Target: apoptosis inducing membrane protein from Pseudomonadota, possibly a single domain of it.

Target sequence: MAKYITLDTANDGNVHINTDQILYAETASSTAGDIYLSNGTHKLTVTGTGLTSGFAENVNTALVTAAETSWTNAAVAVSKDGGLVFTSIAIGTV

Starting nanobody, numbered sequentially along the chain: QVQLQESGGGLVQAGGSLRLSCAASGSVDSSYAMGWYRQAPGKQRELVAVIFLGRTNYADSVKGRFTISRDNAKNTVYLQMDSLRPEDTAVYYCNAINLVRGRPDYWGQGTQVTVSS

Predicted structure:
Amino acid sequence: MAKYITLDTANDGNVHINTDQILYAETASSTAGDIYLSNGTHKLTVTGTGLTSGFAENVNTALVTAAETSWTNAAVAVSKDGGLVFTSIAIGTV
Amino acid sequence: QVQLQESGGGLVQAGGSLRLSCAASGSVDSSYAMGWYRQAPGKQRELVAVIFLGRTNYADSVKGRFTISRDNAKNTVYLQMDSLRPEDTAVYYCNAINLVRGRPDYWGQGTQVTVSS
């Protein structure tokens, strides 16, 4: 039974990421945020705008919400509170 | 406010084992990542292990030898260190950060681990 967070992006659509694959997120800049993957080798870099206003916090809140929810197949949307815009997502190395 | 207290350091021969403990006081819940860092003389502090929501990650140099675990009821994080090597000699620091609210980090005072050949 998988749980997901979702990011609504302009270029890549509404992307679902299995929370089992995620360690946590960090904000890199106003235009870049990183989601570190649990394999320790890879990360997802989210390109956007306004990310210093809460990218890491909003992703990590969605991870906590998904972990605390008892129902299966939950998809928890990552909030854009703070004026965040998500444009695209790419995989990279840590 | 979070306060962290490490214990379990000491002197051990190469190939031996130690278990470090880090007791957190204050409100530490599932929003916190907890971890262990170490610093050898003349080197920068480096991540050893981290745990968040049951997910773990390790420095490459310790994978397969060290295990981080967390007891939420005791508000305590542990580092089981097996197959110790002289290069593991360092001061080990416990760290906690609320990843939902962001920084600042909280740090313990550190505990010395010395591995003799």

All structures and outcomes here came from a prediction model rather than measurement, and real binding may differ.

## Step 1: L99I

Leu99, in the binder's CDR3, lay against the target's Tyr24 and Asn60 and hydrogen-bonded to Asn60 through its backbone. With isoleucine there, predicted affinity fell sharply, and the starting design remained the baseline. The model could no longer place the binder reliably. Isoleucine is as hydrophobic as leucine but branches closer to the backbone, so the site was probably sensitive to shape.

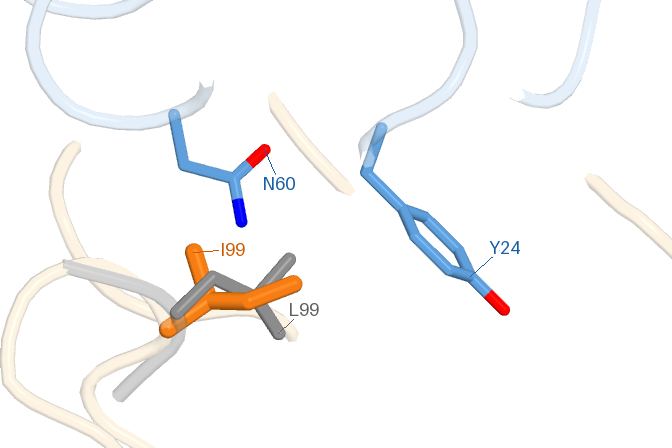
L99I near the target's Tyr24 and Asn60, with the old side chain in gray, the new one in orange and target residues in blue. These views use one predicted model apiece and draw its polar contacts as dashes; the text goes by what most predictions agree on, which may be fewer bonds.

## Step 2: R55K/N57Y

In CDR2, Arg55 leaned on the target's Asp20, forming a salt bridge and a hydrogen bond to its backbone, while Asn57 touched the target's Leu23. The double substitution was predicted to bind better and became the baseline. Lys55 gave up the salt bridge and hydrogen-bonded to the target backbone at Thr19 and Ile22. Tyr57 kept the Leu23 contact and reached the target's Gly40. A lysine amine suits exposed carbonyls and an aromatic ring covers more surface, so either change could have helped.

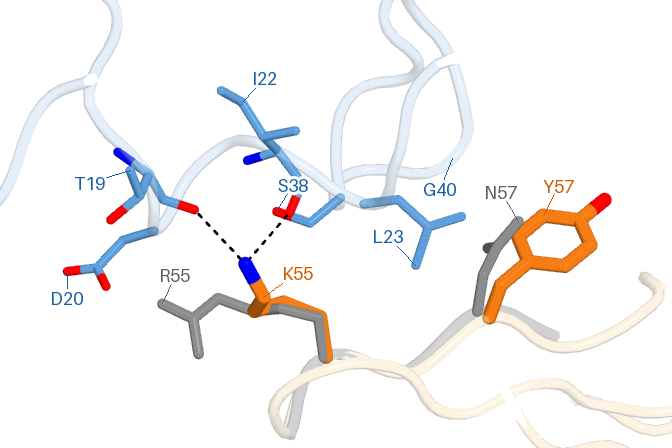
R55K/N57Y with the target's Thr19, Asp20, Ile22, Leu23 and Gly40.

## Step 3: S31V/K55P

Ser31 in CDR1 only grazed the target's Val64, and Lys55 bonded to the target backbone at Thr19 and Ile22. This variant scored far below the baseline and was dropped. No dependable binding pose emerged. Proline cannot donate lysine's hydrogen bonds, although valine may have shared the blame.

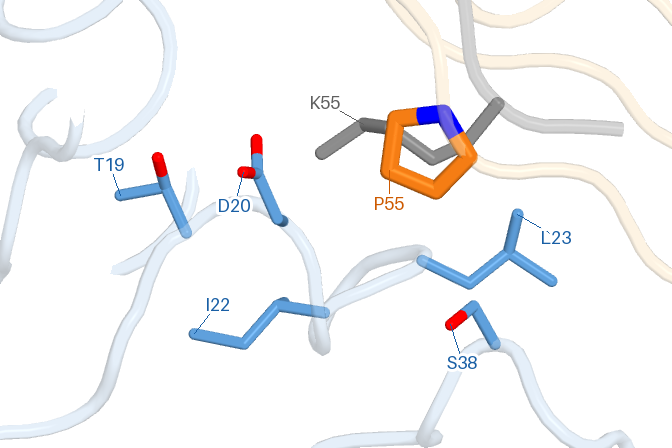
K55P beside the target's Thr19, Asp20, Ile22 and Leu23.

## Step 4: Y57W/L99A/V100I

Tyr57 covered the target's Leu23 and Gly40, Leu99 met its Tyr24 and Asn60, and Val100 in CDR3 rested on its Thr61. The predicted effect of replacing all three was negative, so none was kept. Trp57 had the same partners as tyrosine, and Ile100 spread across the target's Asn60, Thr61 and Val64. Ala99 held on to Asn60 but lost Tyr24, which the binder's Ala33 now touched. The binder's Ser30 also lost its hydrogen bond to the target's Glu68. These losses may have outweighed the added contact.

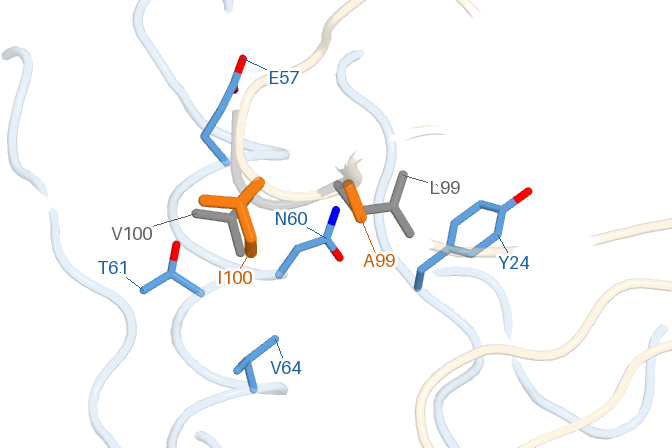
L99A/V100I with the target's Tyr24, Asn60, Thr61 and Val64.

## Step 5: G102K

Gly102 in CDR3 made only faint contact with the target's Glu57. Lysine was predicted to boost binding and joined the baseline. It formed a salt bridge with Glu57, the likely source of the gain, since glycine had offered that acidic helix residue no partner.

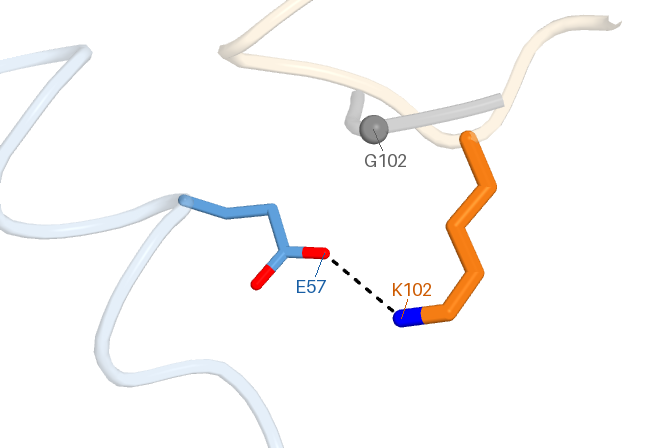
G102K next to the target's Glu57.

## Step 6: L99I

This substitution was tried on the updated baseline, where Leu99 still contacted the target's Tyr24 and Asn60. The variant was predicted to bind much worse and was discarded. Its placement was again uncertain, suggesting that the added salt bridge could not make up for a poor fit at position 99.

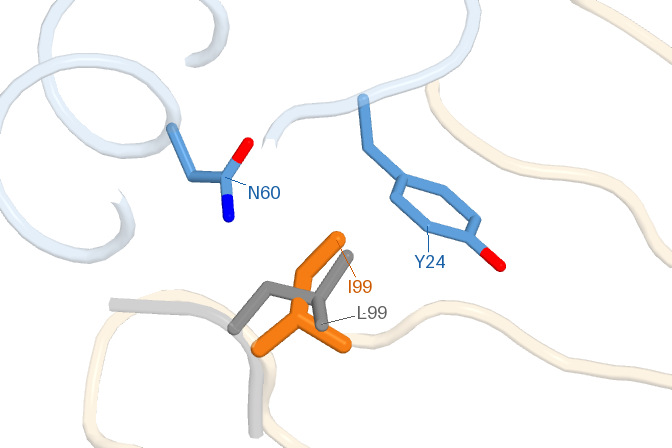
L99I between the target's Tyr24 and Asn60.

## Step 7: K55P/R101G

Besides bonding to the target backbone at Thr19 and Ile22, Lys55 now lay along Asp20 and Leu23. Arg101 in CDR3 just brushed the target's Glu57. Predicted affinity fell, and the baseline stood. Pro55 sat against the target's Asp20 and Ile22 without hydrogen bonds, Gly101 made no lasting contact, and the binder's Lys102 lost its salt bridge. The binder's Ala33 and Phe52 gained contact with the target's Tyr24 and Leu63, respectively, apparently too little to offset the polar losses. A pose survived here, so proline alone may not explain step 3.

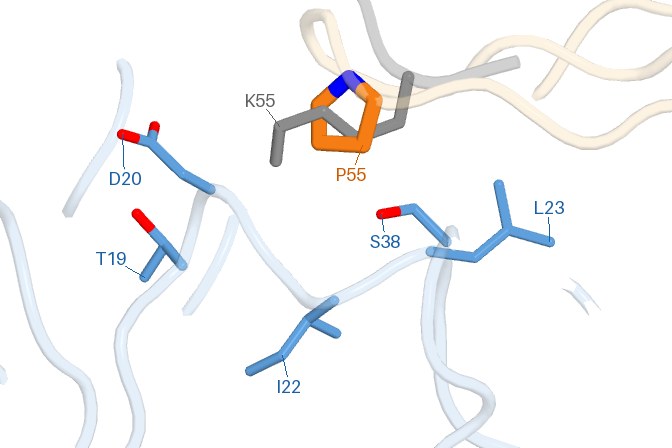
K55P with the target's Thr19, Asp20, Ile22 and Leu23.

## Step 8: K55G/N98D/K102G

Lys55 bonded to the target backbone at Thr19 and Ile22, Asn98 in CDR3 had no stable partner, and Lys102 paired with the target's Glu57. The predicted effect was strongly negative, and the variant was set aside. The model found no trustworthy pose. Removing both lysines and adding an acid probably suited this acidic surface poorly, though the effects could not be separated.

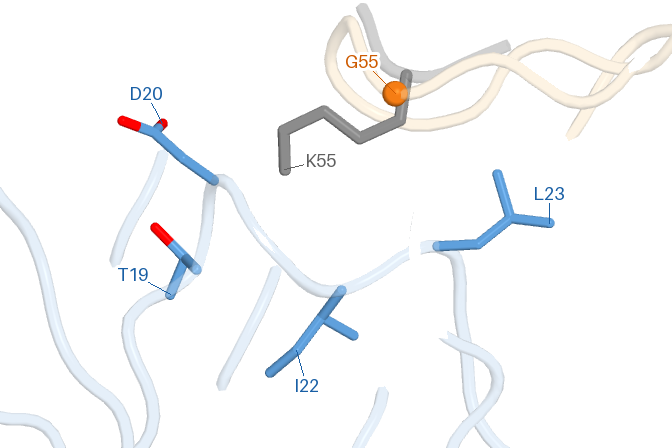
K55G near the target's Thr19, Asp20, Ile22 and Leu23.

## Step 9: K55N/L99D

These substitutions replaced Lys55, at the target's Thr19 and Ile22, and Leu99, at its Tyr24 and Asn60. Together they were predicted to diminish binding greatly and were not retained. The binder had no well-defined position. Asparagine may have been too short to reach the target backbone, and aspartate put a charge where a nonpolar side chain had met a ring.

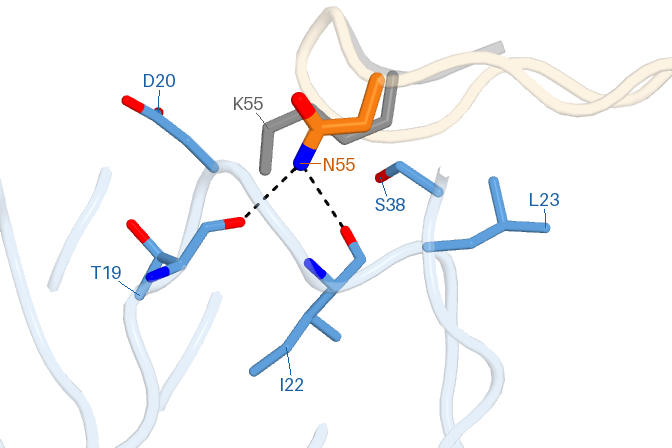
K55N beside the target's Thr19, Asp20, Ile22 and Leu23.

## Step 10: K55R/I97K/K102G

Lys55 and Lys102 held their polar links to the target, while Ile97 in CDR3 had no persistent contact. The combination scored below the baseline, which stayed in place. Arg55 preserved the bonds to the target backbone at Thr19 and Ile22, and Lys97 found no partner. Gly102 lost the salt bridge to the target's Glu57, the likeliest cost given step 5.

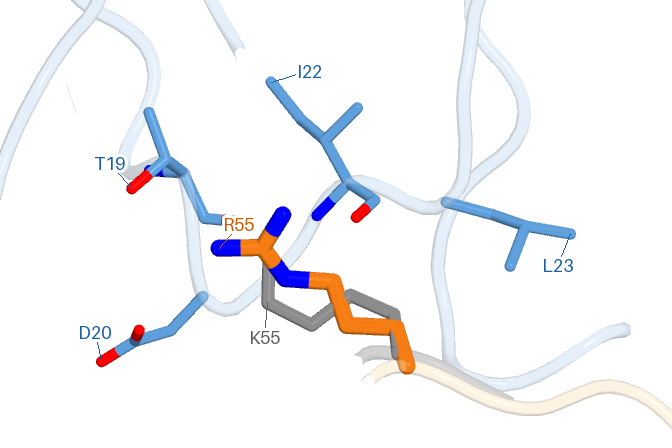
K55R with the target's Thr19, Asp20, Ile22 and Leu23.

## Step 11: F52M

Phe52 in CDR2 sat against the target's Tyr24 and Val64, spanning a strand and a helix. Methionine was predicted to bind far worse, so phenylalanine stayed. No reliable complex was modelled, suggesting that a flexible hydrophobic chain could not stand in for the flat, rigid ring.

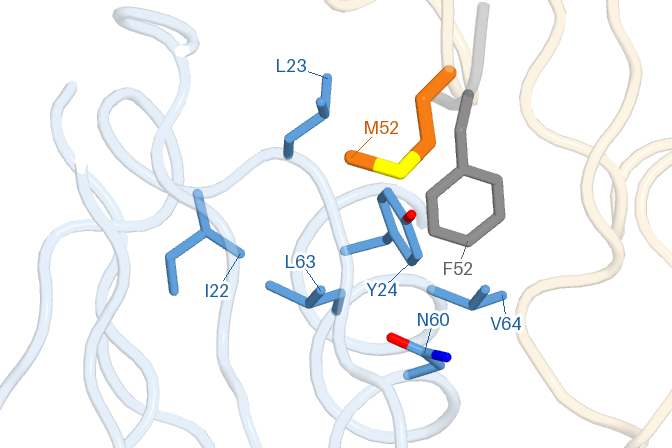
F52M among the target's Leu23, Tyr24, Leu63 and Val64.

## Step 12: L99H/V100N/K102Y

Leu99 contacted the target's Tyr24 and Asn60, Val100 its Asn60 and Thr61, and Lys102 its Glu57. Predicted affinity fell steeply, and the baseline was unchanged. The binder shifted: His99 had no lasting partner, Asn100 moved to the target's Thr27 and Tyr102 to its Thr52. The binder's Ser30 lost its hydrogen bond. New target contacts from the binder's Phe52 and Ile97 apparently could not replace CDR3's hold on the helix.

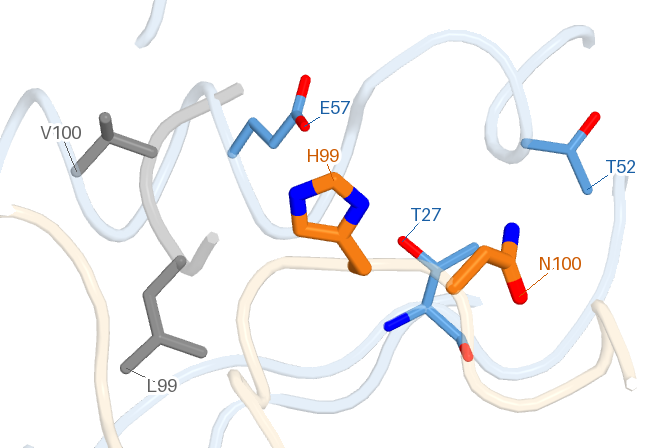
L99H/V100N in the superimposed designs, with the target's Thr27, Thr52 and Glu57.

## Step 13: S30Y/L99P

Ser30 in CDR1 hydrogen-bonded to the target's Glu68, and Leu99 lay against its Tyr24 and Asn60. The pair scored far below the baseline and was rejected. Tyr30 kept the hydrogen bond and added contact with the target's Val64. Pro99 retained Asn60 but lost Tyr24, although the binder's Ala33 and Phe52 picked up the target's Tyr24 and Leu23, respectively. Losing leucine was the probable cost, as every variant lacking it had fared worse.

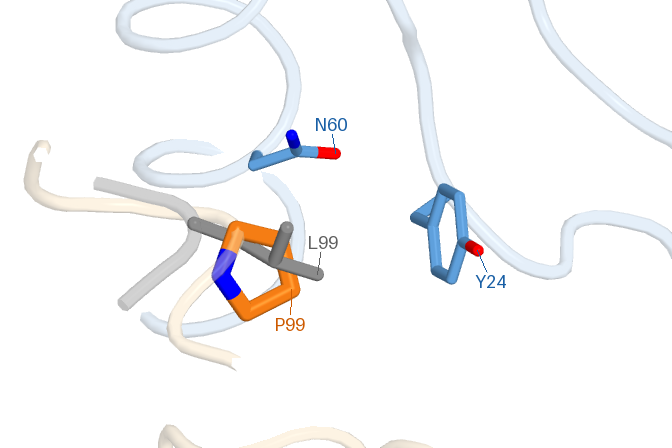
L99P near the target's Tyr24 and Asn60.

## Step 14: S30R/G54S/K55R

Ser30 bonded to the target's Glu68, Gly54 in CDR2 had no steady partner, and Lys55 bonded to the target backbone. This set was predicted to diminish binding severely and was not carried forward. Arg30 only skimmed the target's Val64, Ala67 and Glu68, and Ser54 stayed unengaged. Arg55 kept the backbone bonds and added one to the target's Thr19, while the binder's Phe52 gained Leu63 on the target. The contacts did not explain so large a drop, though the turn may have needed glycine's flexibility.

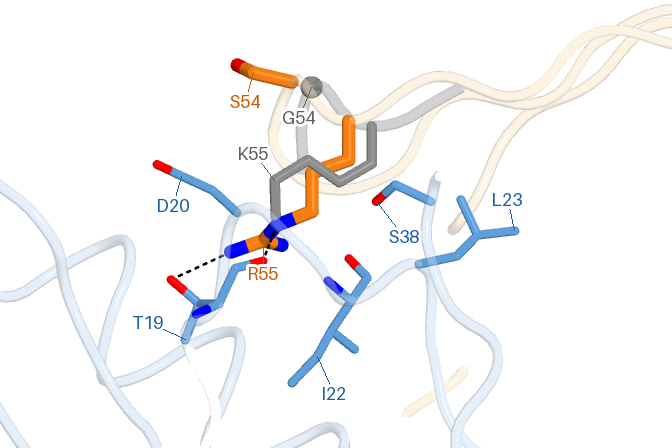
G54S/K55R with the target's Thr19, Asp20, Ile22 and Leu23.

## Step 15: V100Y

Val100 nestled against Asn60 and Thr61 on the target's helix. Tyrosine had a large negative predicted effect, and valine was kept. The model could not settle on a pose. The ring was probably too bulky here, whereas the smaller isoleucine had been accommodated in step 4.

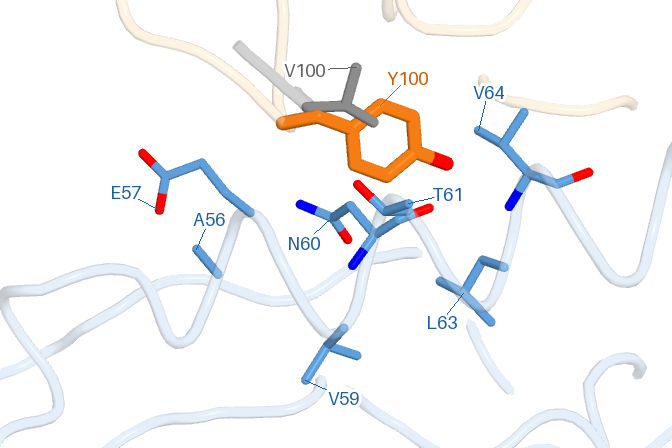
V100Y superimposed on the baseline pose, near the target's Glu57, Asn60, Thr61 and Val64.

## Step 16: F52Y/Y57D

Phe52 touched the target's Tyr24 and Val64, and Tyr57 its Leu23 and Gly40. The variant was predicted to bind much worse and was abandoned. Its pose was unresolved. Either a hydroxyl in the largely nonpolar site at position 52 or an acid beside Leu23 could have been responsible.

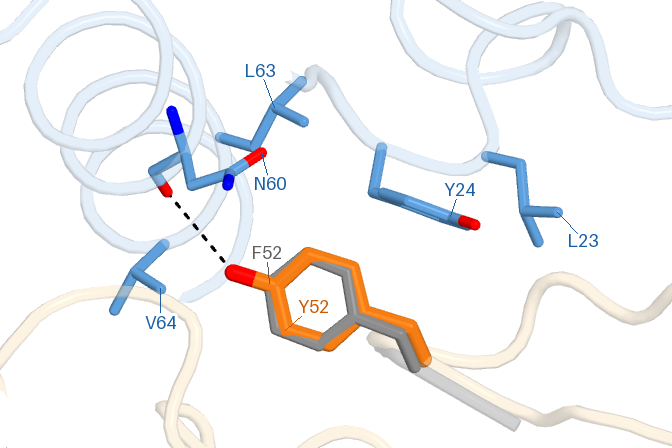
F52Y among the target's Leu23, Tyr24, Leu63 and Val64.

## Step 17: L53S

Leu53 in CDR2 covered Leu63, Val64 and Ala67 on the target's helix. With serine, predicted affinity fell a long way, so leucine remained. Ser53 hydrogen-bonded to the backbone of Leu63, and the binder's Phe52 also reached that residue. Neither seemed to compensate for uncovering a hydrophobic patch.

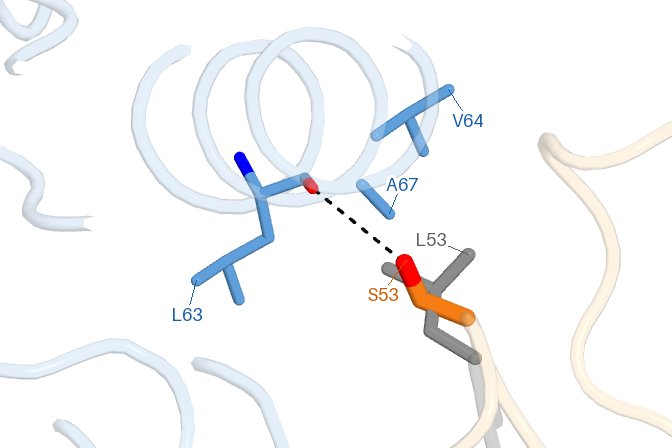
L53S facing the target's Leu63, Val64 and Ala67.

## Step 18: S30R/I97R/D105S

Ser30 hydrogen-bonded to the target's Glu68, while Ile97 and Asp105 in CDR3 had no stable target contacts. The variant scored above the baseline and replaced it. Arg97 hydrogen-bonded to the target's Tyr24 and formed a salt bridge with its Glu26. Arg30 rested against Glu68 without the hydrogen bond, and Ser105 stayed unengaged. Arg97 was the most plausible contributor, but it was not isolated, and the more positive overall charge may also have helped.

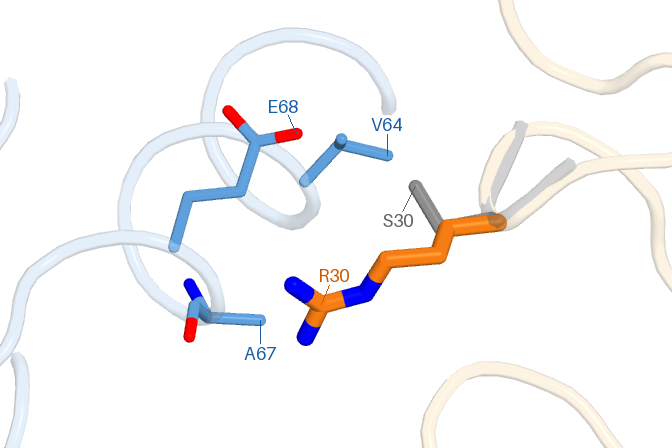
S30R beside the target's Val64, Ala67 and Glu68.

## Step 19: K55R/R97K/K102G

Lys55 bonded to the target backbone, Arg97 engaged the target's Tyr24 and Glu26, and Lys102 paired with its Glu57. These substitutions were predicted to diminish binding and were not adopted. Arg55 maintained the backbone bonds, but Lys97 lost both partners, Gly102 lost the salt bridge, and the binder's Val100 slipped off the target's Asn60. Lysine had also found no partner at position 97 in step 10, suggesting a need for arginine's reach and broader hydrogen-bonding group.

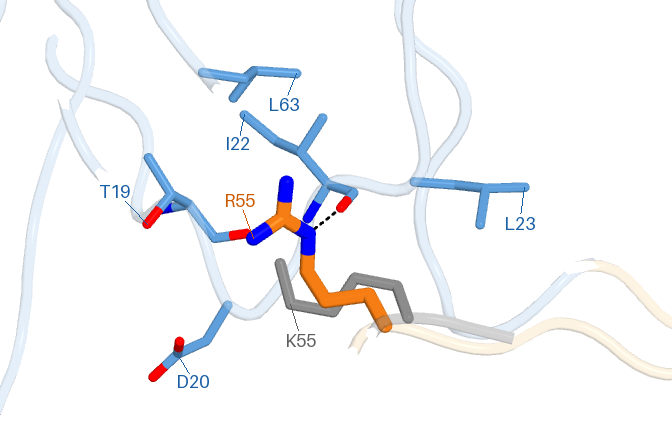
K55R with the target's Thr19, Asp20, Ile22 and Leu23.

## The final design and the target's preferences

The best design came from step 18 and carried S30R/R55K/N57Y/I97R/G102K/D105S. It was predicted to bind far better than the start, with a confidently modelled interface.

Final sequence: QVQLQESGGGLVQAGGSLRLSCAASGSVDRSYAMGWYRQAPGKQRELVAVIFLGKTYYADSVKGRFTISRDNAKNTVYLQMDSLRPEDTAVYYCNARNLVRKRPSYWGQGTQVTVSS

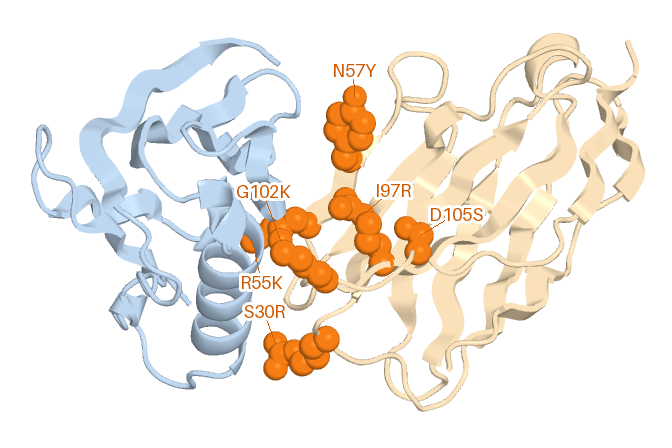
The final complex, with the target in pale blue, the binder in pale orange and side chains that differ from the start as orange spheres.

The predictions favor a closely fitted hydrophobic core in the binder: Phe52 against the target's Tyr24 and Val64, Leu53 over its Leu63, Val64 and Ala67, Leu99 at its Tyr24 and Asn60, and a compact Val100 at its Asn60 and Thr61. Even modest swaps such as L99I and F52M were costly, as were a small polar residue at 53 and a large ring at 100.

Around that core, the predictions favor long, basic binder side chains. Lys102, paired with the target's Glu57, was the only gain shown by a single substitution. Support for the others came from combinations: Arg97 at the target's Tyr24 and Glu26, Lys55 at its Thr19 and Ile22 backbone, and, less clearly, Arg30 at its Glu68. The binder's Tyr57 added aromatic cover over the target's Leu23 and Gly40. The predictions argue against reshaping the core, removing these basic side chains or adding acids at the interface, since every variant that did so scored below its baseline.